Designing a nanobody against a Cytophagales response regulatory domain

The target is a response regulatory domain-containing protein from Cytophagales.

Target sequence: MPKKLRSVVLIDDNETTIFLNNRLLTRLEVADNVLTFSRAEQAFDALWGTETAGAPAHGAPDLVFVDLKMPGMDGFEFLQRFNELPEPVRQQTVLTVLTTSMHAADTARVAQYPNIEYLSKPLTEEKMEKLLKKRF

Starting nanobody, numbered sequentially along the chain like the target: QVQLQESGGGLVQPGGSLRLSCAASGSVSSINYMGWYRQVPGKERELVATISSNGRTYFADSARGRFTISRGNAKNTVYLQMNNLKPEDTAVYYCWSLRGFSLEGQTWGQGTQVTVSS

Backbone model:
């Protein structure tokens, strides 16, 4: 079994999705901390913003789930910002798109970035187990 | 504001070992990451290994299994232990540090030559 993660981040503007995924992650005891954000720009600033430079409270996240369609900064913009981080910073985090969209155009846009996982909603115990086994 | 000084390079035969050291000075308390890149003439610098302030390490595929990275007790010195060296490991090795998470927080050392040849 993989070691318990230090932190997992959920980014989705849908309150029901956040609640259900947080419950699942908590029940499976995947991580010491589960952080949730309804706005991608707030998540990015909390994890990699200038105010967190030096000593973020939980360290770099091990795993991030981000939805593609959100108001303000969307999931594609989040991916672009993440990809602009220095390589050593990016390598600390497994970034997973978790979305209802399975359109070929959306998957193709995400595939332009290295090492991004793409999962369909809903997040399930089976999907979590496969993801953890693959990347951890 | 941060200065990095490498040491430990040199000439070694294939299969040999070297230990590189990097000492950071100046504003060292805000460094999130330290590590090593290398550069062969005519090519881009490539990442070799990093260690975060909380001890988490990363290795490029070419280094994984052969190299280890560690910090000194004071957290402002980093070591790269290179084992089973190959001719393709010949390069200038640069110490690298990162304050924050953006490229403007980077600092580079002057480089130390590692040459692996029979």
């Amino acid at each position: 079994m993989p070691k318990k993660l230090r932190s997992v981040v959920l980014i989705d503007d849908n309150e029901t999705t956040i609640f259900l995924n947080n419950r699942l992650l908590t029940r499976l005891e995947v991580a010491d901390n589960v952080l949730t954000f309804s706005r991608a720009e707030q998540a990015f600033d909390a994890l990699w913003g200038t105010e967190t430079a030096g000593a973020p409270a939980h360290g770099a996240p091990d795993l991030v789930f981000v939805d593609l369609k959100m108001p303000g900064m969307d999931g594609f913009e989040f991916l672009q910002r993440f990809n602009e981080l220095p390589e050593p910073v990016r390598q600390q985090t497994v970034l997973t798109v978790l979305t209802t969209s399975m359109h070929a155009a959306d998957t193709a846009r995400v595939a332009q970035y290295p090492n991004i996982e793409y999962l369909s909603k809903p997040l399930t115990e089976e999907k979590m187990e496969k993801l953890l086994k693959k990347r951890f | 504001q941060v200065q990095l000084q490498e040491s430990g390079g040199g000439l070694v035969q294939p299969g040999g070992s070297l230990r590189l050291s990097c000492a950071a000075s100046g504003s060292v308390s805000s460094i999130n990451y330290m590590g090593w890149y290398r550069q062969v003439p005519g090519k881009e610098r490539e990442l070799v290994a990093t260690i975060s302030s909380n001890g988490r390490t990363y290795f490029a595929d070419s280094a994984r299994g052969r190299f280890t990275i560690s910090r000194g007790n004071a957290k402002n010195t980093v070591y790269l232990q290179m084992n089973n060296l190959k001719p393709e490991d010949t390069a200038v090795y640069y110490c690298w540090s990162l304050r924050g998470f953006s490229l403007e927080g980077q600092t580079w050392g002057q480089g130390t030559q590692v040459t692996v040849s029979s």

Every structure and every effect on binding described here is a computed prediction, not a measurement.

1. The first mutant has tryptophan in place of Arg56, in the binder's CDR2, and is predicted to bind more weakly than the starting design, our initial baseline. Although the arginine lies near the like charge of target Arg6, it forms a salt bridge with target Asp62 and hydrogen bonds with target Gln92. Tryptophan cannot keep the salt bridge, which may explain why the mutant has no reliable placement on the target.

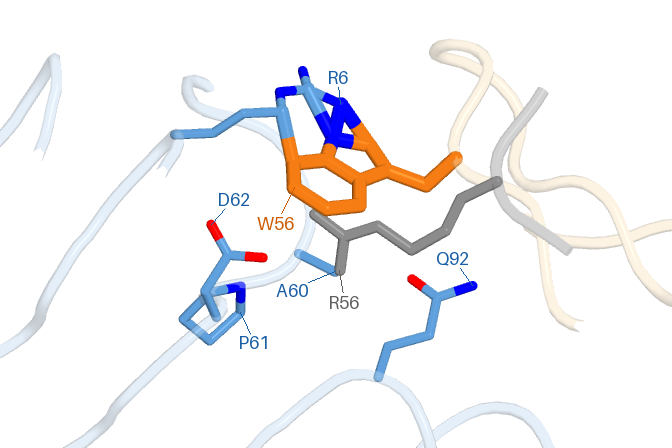
Tryptophan in place of Arg56 near target Arg6, Asp62 and Gln92, with the old side chain gray, the new one orange and target residues blue. Only one of the repeated predictions is pictured each time, with dashes for its possible hydrogen bonds; the text counts only contacts that most of the models share.

2. Aspartate in place of Gly100 and glutamate in place of Phe101, both in CDR3, are together predicted to be deleterious. In the baseline, the glycine grazes target Ala53 and Gly54, while the phenylalanine rests against target Trp48, Pro56 and Val89. The mutant's binding geometry is uncertain. Negative charges probably suit this nonpolar patch poorly, though the two effects cannot be separated.

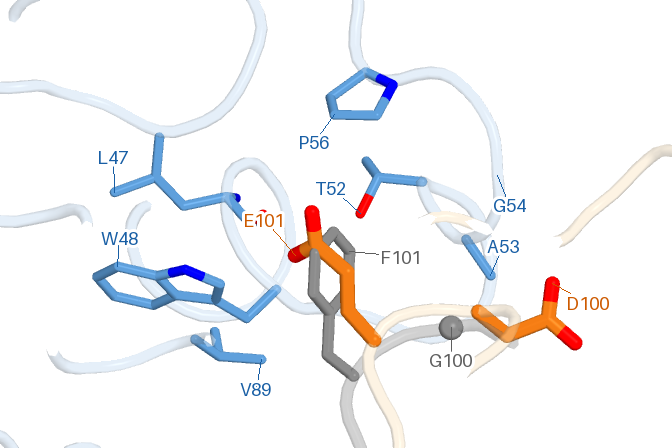
Aspartate at 100 and glutamate at 101, overlaid on the baseline pose near target Trp48, Gly54 and Val89.

3. With leucine in place of Gly100 and nothing else changed, the nanobody is predicted to bind more weakly. The glycine's light touch on target Ala53 and Gly54 gives way to a complex that cannot be modelled with confidence. There may be little room for a side chain here, or the loop may need glycine's backbone freedom.

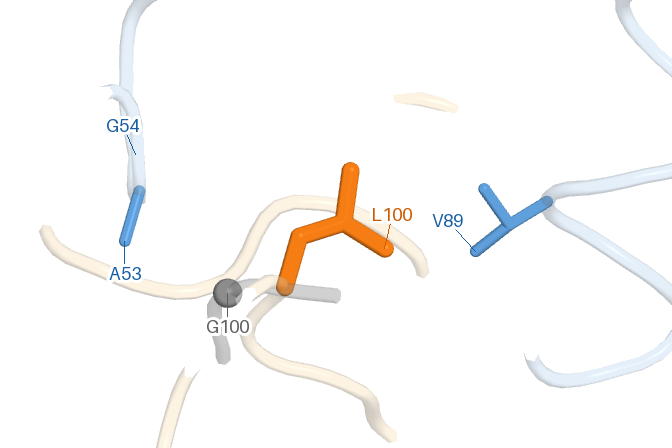
Leucine in place of Gly100, overlaid on the baseline pose near target Ala53 and Gly54.

4. This CDR2 mutant combines aspartate in place of Asn54 with glycine in place of Tyr58, and is predicted to bind more tightly. The asparagine only brushes target Arg6, whereas the aspartate forms a salt bridge with it. Position 58 gives up the tyrosine's packing against target Gln91, and binder Arg56 now leans on target Arg6. The charge pairing is an appealing explanation, but neither replacement is tested alone. Both enter the baseline.

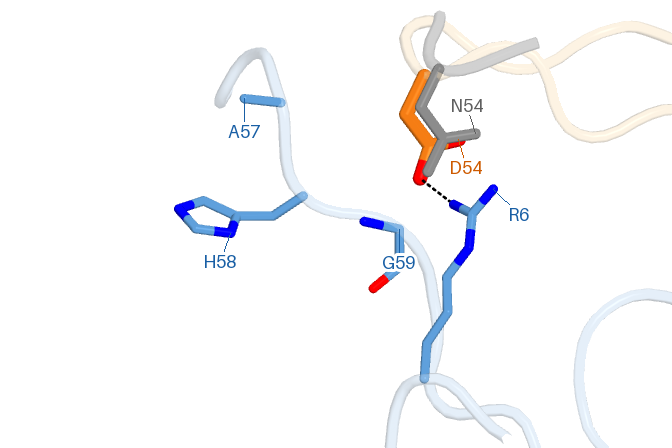
Aspartate in place of Asn54, with target Arg6, Ala57, His58 and Gly59.

5. Glutamate in place of Ser30 in CDR1, paired with phenylalanine in place of Leu98 in CDR3, is predicted to be very harmful. The serine lies at the fringe, by target Gly54, and the leucine sits against target Pro86. No dependable arrangement emerges for the mutant. The larger ring could crowd the proline, but the added charge could also be responsible.

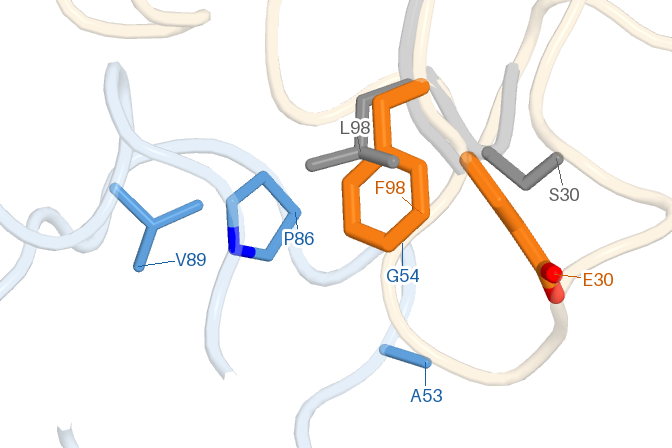
Glutamate at 30 and phenylalanine at 98, overlaid on the baseline pose near target Gly54 and Pro86.

6. A mutant with leucine in place of Trp96 and phenylalanine in place of Leu98 is predicted to bind much more weakly. The original CDR3 side chains cover target Pro88 and Pro86, respectively, and the mutant's position on the target is unresolved. Both new residues are hydrophobic, so shape seems to matter as well. Phenylalanine at 98 is common to this mutant and the last, which makes it a suspect without isolating its effect.

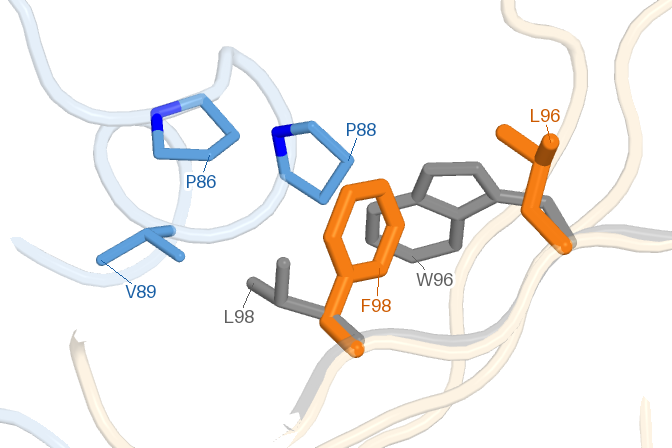
Leucine at 96 and phenylalanine at 98, overlaid on the baseline pose near target Pro86, Pro88 and Val89.

7. Proline in place of Leu103, in CDR3, is predicted to be beneficial. Both residues lie against target Pro86, and in the mutant binder Tyr37 also meets target Pro88. Proline restricts the backbone while still offering a nonpolar surface, so it may hold the loop in a shape that fits this part of the target. The baseline now includes Pro103.

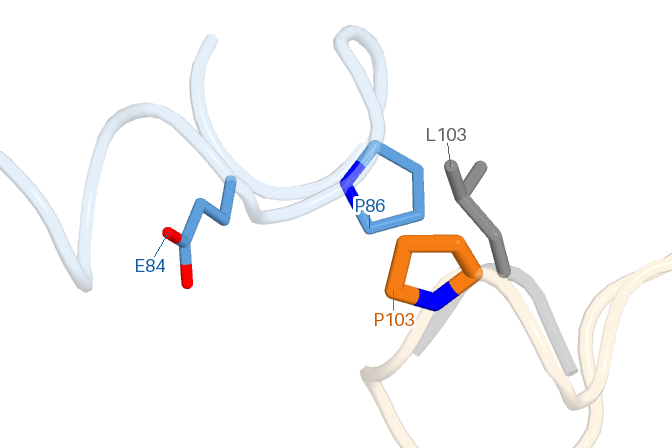
Proline in place of Leu103, with target Glu84 and Pro86.

8. Proline in place of Arg56 is predicted to weaken binding. In the current baseline, the arginine lies along target Arg6, Ala60 and Gln92 and donates a hydrogen bond to the Ala60 backbone. Proline makes only glancing contact with Arg6 and Gln92, and the backbone hydrogen bond from binder Phe59 to target Gln91 disappears. Removing the like charge near Arg6 apparently does not make up for the lost reach.

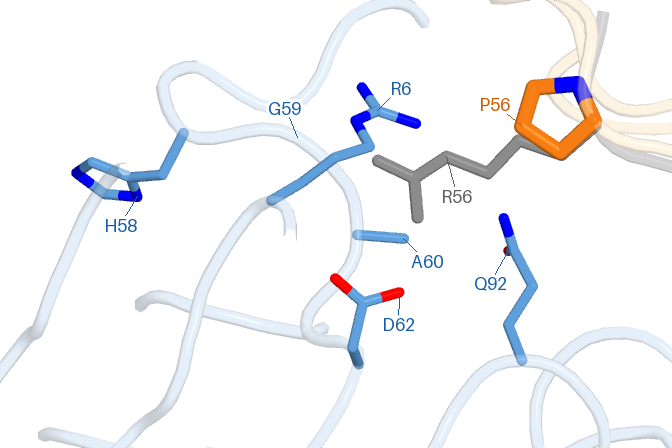
Proline in place of Arg56, with target Arg6, Ala60 and Gln92.

9. Tryptophan in place of Arg56, now made on the current baseline, is predicted to bind more tightly. The arginine's contacts with target Arg6 and Ala60 go, as does the like-charge pairing, and the indole ring settles against target Gln91 and Gln92. Binder Tyr33 gains a hydrogen bond to Gln92, while binder Asn32 and Tyr37 lose their contacts with target Gly54 and Pro88, respectively.

Why does the outcome differ from mutant 1? By now the arginine has no salt bridge with target Asp62 to lose, and removing binder Tyr58 may have freed space beside Gln91. A replacement's value can depend on its neighbours. Trp56 is carried forward.

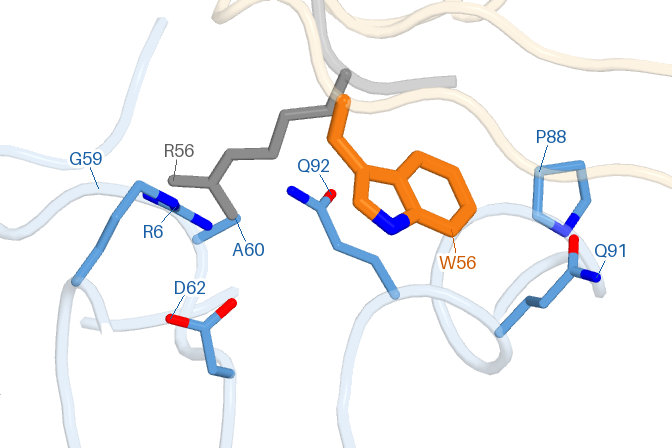
Tryptophan in place of Arg56, with target Arg6, Gln91 and Gln92.

10. Glutamate in place of Tyr33 in CDR1 and glycine in place of Phe101 in CDR3 are jointly predicted to be strongly deleterious. The tyrosine covers target Pro88, Val89 and Gln92 and hydrogen bonds to the last, while the phenylalanine contacts target Trp48 and Val89. The mutant cannot be placed with any certainty, plausibly because both rings around Val89 are removed at once.

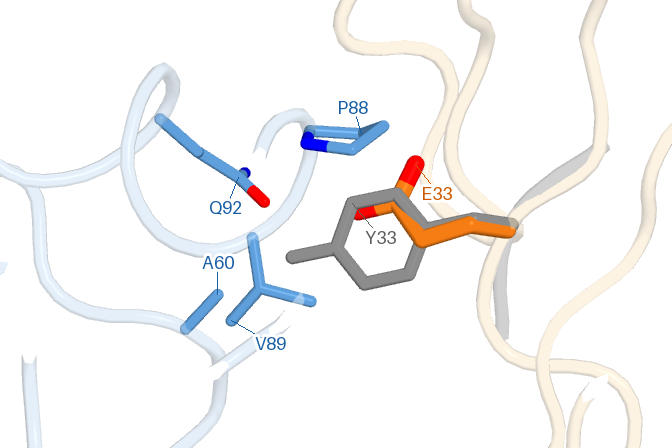
Glutamate in place of Tyr33, overlaid on the baseline pose near target Pro88, Val89 and Gln92.

11. With leucine in place of Gln106, in CDR3, the design is predicted to bind more weakly. The glutamine just reaches target Pro86, and the leucine makes no lasting contact. Elsewhere, binder Tyr37 and Thr50 gain hydrogen bonds to target Glu87 and Gln91, respectively, while binder Phe59 loses its backbone bond to Gln91. These mixed changes do not clearly explain the result.

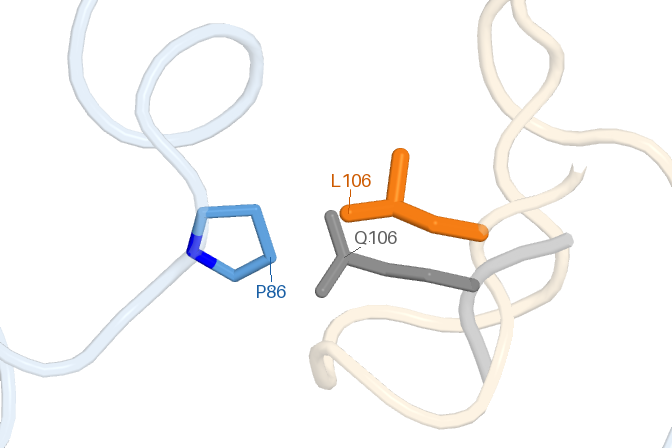
Leucine in place of Gln106, with target Pro86.

12. Two CDR2 replacements, tyrosine in place of Asp54 and tyrosine in place of Phe59, are predicted to be very harmful together. In the baseline, the aspartate pairs with target Arg6 and the phenylalanine's backbone bonds to target Gln91. The mutant yields no trustworthy complex. Tyrosine could in principle keep the backbone bond but cannot form the salt bridge, so position 54 is the likelier cause, though this is untested.

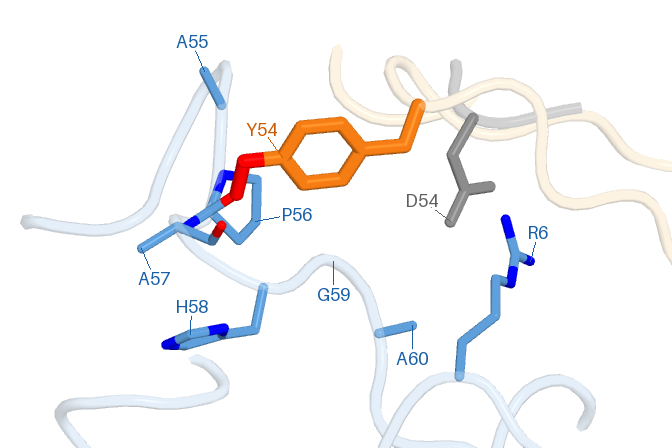
Tyrosine in place of Asp54, with target Arg6, Ala57 and His58.

13. Lysine in place of Phe101 is predicted to be deleterious. The lysine still lies against target Trp48, contacts target Pro56 and hydrogen bonds to the backbones of target Leu47 and His58, but it loses the phenylalanine's contact with target Val89. The new polar bonds seem to be a poor exchange for an aromatic ring on this nonpolar surface.

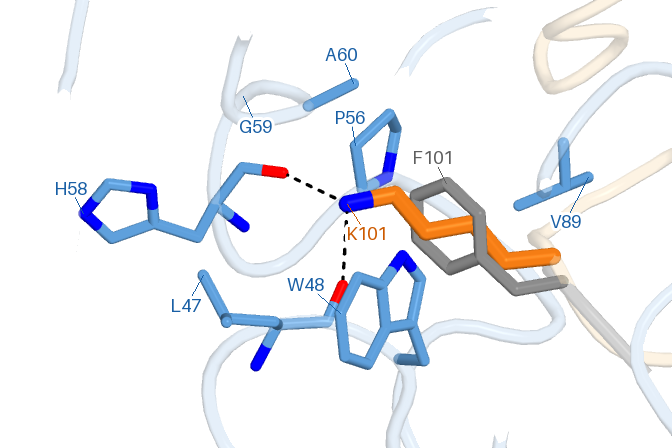
Lysine in place of Phe101, with target Leu47, Trp48, His58 and Val89.

14. Leucine in place of Gly105, in CDR3, is predicted to be neutral. Neither residue makes persistent contact with the target, so the added hydrophobic surface presumably has nothing to bind against. The baseline keeps its glycine.

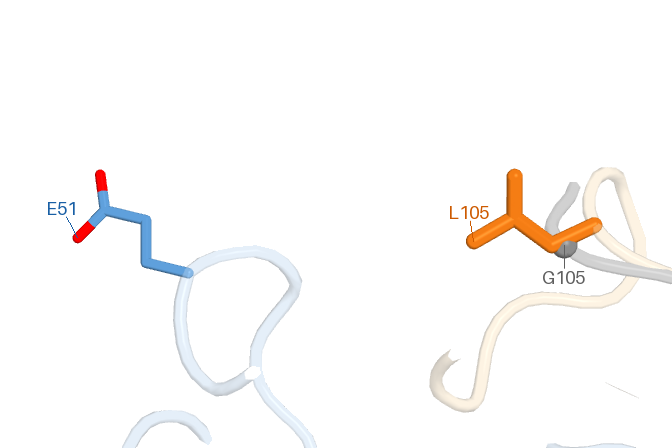
Leucine in place of Gly105, with target Glu51.

15. A mutant with glycine in place of Thr50, in CDR2, is predicted to bind about as tightly as the baseline. The threonine's contact with target Pro88 is lost, but binder Trp56 now reaches that proline and binder Gln106 closes against target Pro86. These adjustments may compensate for the missing side chain. The baseline retains Thr50.

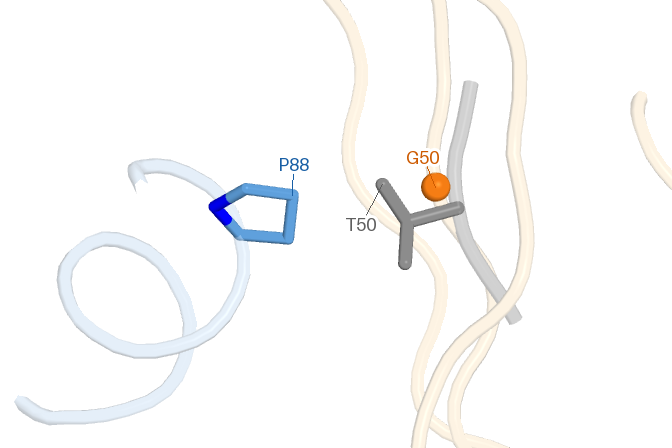
Glycine in place of Thr50, with target Pro88.

16. Glutamine in place of Tyr33 is predicted to bind far more weakly. It keeps the contact with target Pro88 and the hydrogen bond to target Gln92, and even adds a bond to the Pro88 backbone. What it loses is the tyrosine's packing against target Val89 and Gln92. This suggests that the broad ring matters, and that hydrogen bonding cannot stand in for it.

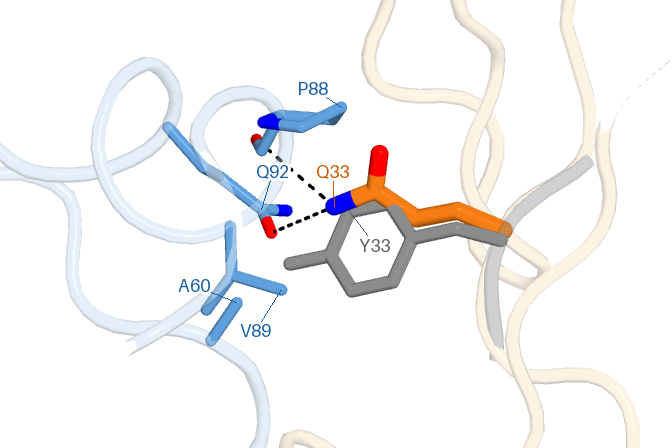
Glutamine in place of Tyr33, with target Pro88, Val89 and Gln92.

17. Histidine in place of Tyr33 is predicted to be harmful, though less so than glutamine. It too touches target Pro88 and hydrogen bonds to target Gln92, without the tyrosine's packing against Val89 and Gln92. The contacts do not explain the milder loss, but a small aromatic ring may be a closer imitation of tyrosine.

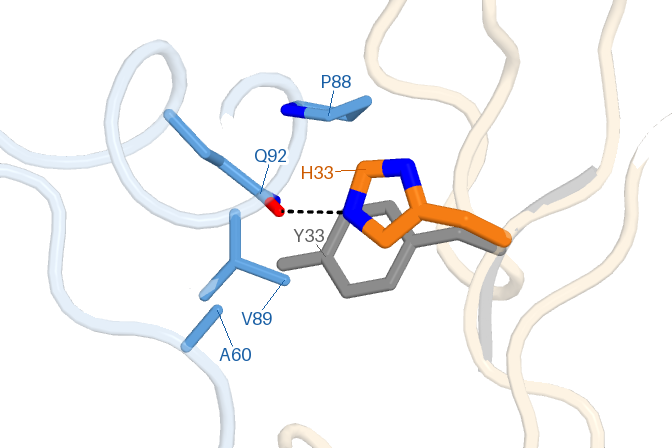
Histidine in place of Tyr33, with target Pro88, Val89 and Gln92.

18. Phenylalanine in place of Tyr33, together with tryptophan in place of Thr50, is predicted to bind much more weakly. Both original residues touch target Pro88, and the mutant's binding mode is left undefined. Phenylalanine lacks the hydroxyl for bonding to target Gln92, and tryptophan may be too large for the threonine's space. Either or both could account for the loss.

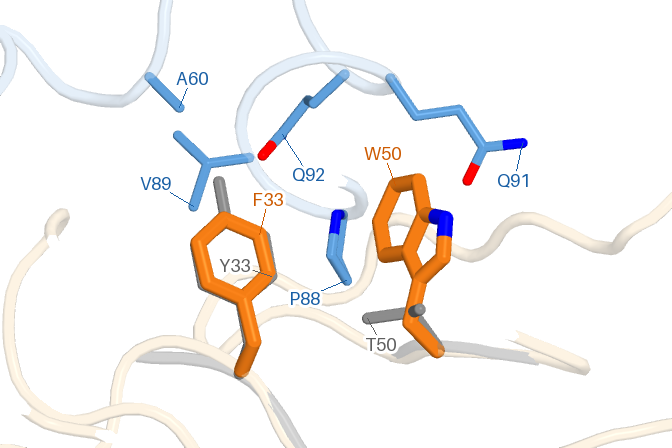
Phenylalanine at 33 and tryptophan at 50, overlaid on the baseline pose near target Pro88, Val89 and Gln92.

The best design overall is mutant 9, which differs from the start by Asp54, Trp56, Gly58 and Pro103. It is predicted to bind much more tightly than the starting nanobody, although its modelled interface carries only moderate confidence.

Final sequence: QVQLQESGGGLVQPGGSLRLSCAASGSVSSINYMGWYRQVPGKERELVATISSDGWTGFADSARGRFTISRGNAKNTVYLQMNNLKPEDTAVYYCWSLRGFSPEGQTWGQGTQVTVSS

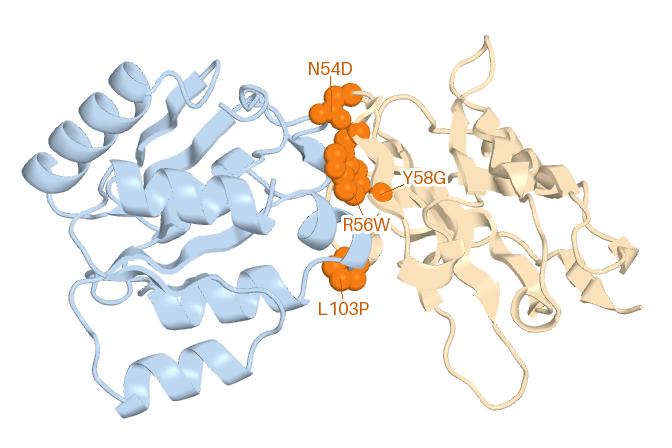
The whole final complex, with the target pale blue, the binder pale orange and the side chains that differ from the start as orange spheres.

For this target, the predictions favor close nonpolar cover of the stretch from Pro86 to Gln92. Binder Leu98 and Pro103 meet target Pro86, while binder Trp96, Thr50 and framework Leu47 surround target Pro88, with Thr50 apparently dispensable. Aromatic rings are preferred at three further binder positions: tyrosine at 33 over target Pro88, Val89 and Gln92, phenylalanine at 101 against target Trp48 and Val89, and tryptophan at 56 against target Gln91 and Gln92. That tryptophan is favored only in the background containing Asp54, Gly58 and Pro103.

The favored polar contacts are a salt bridge from binder position 54 to target Arg6, a hydrogen bond from binder Tyr33 to target Gln92, and a backbone bond from binder Phe59 to target Gln91. The predictions argue against smaller polar residues at binder position 33, charge at 101, proline at 56 and leucine at 100 or 106. Less certainly, because they are tested only in pairs, they also discourage added bulk at 50 or 98 and loss of the ring at 96.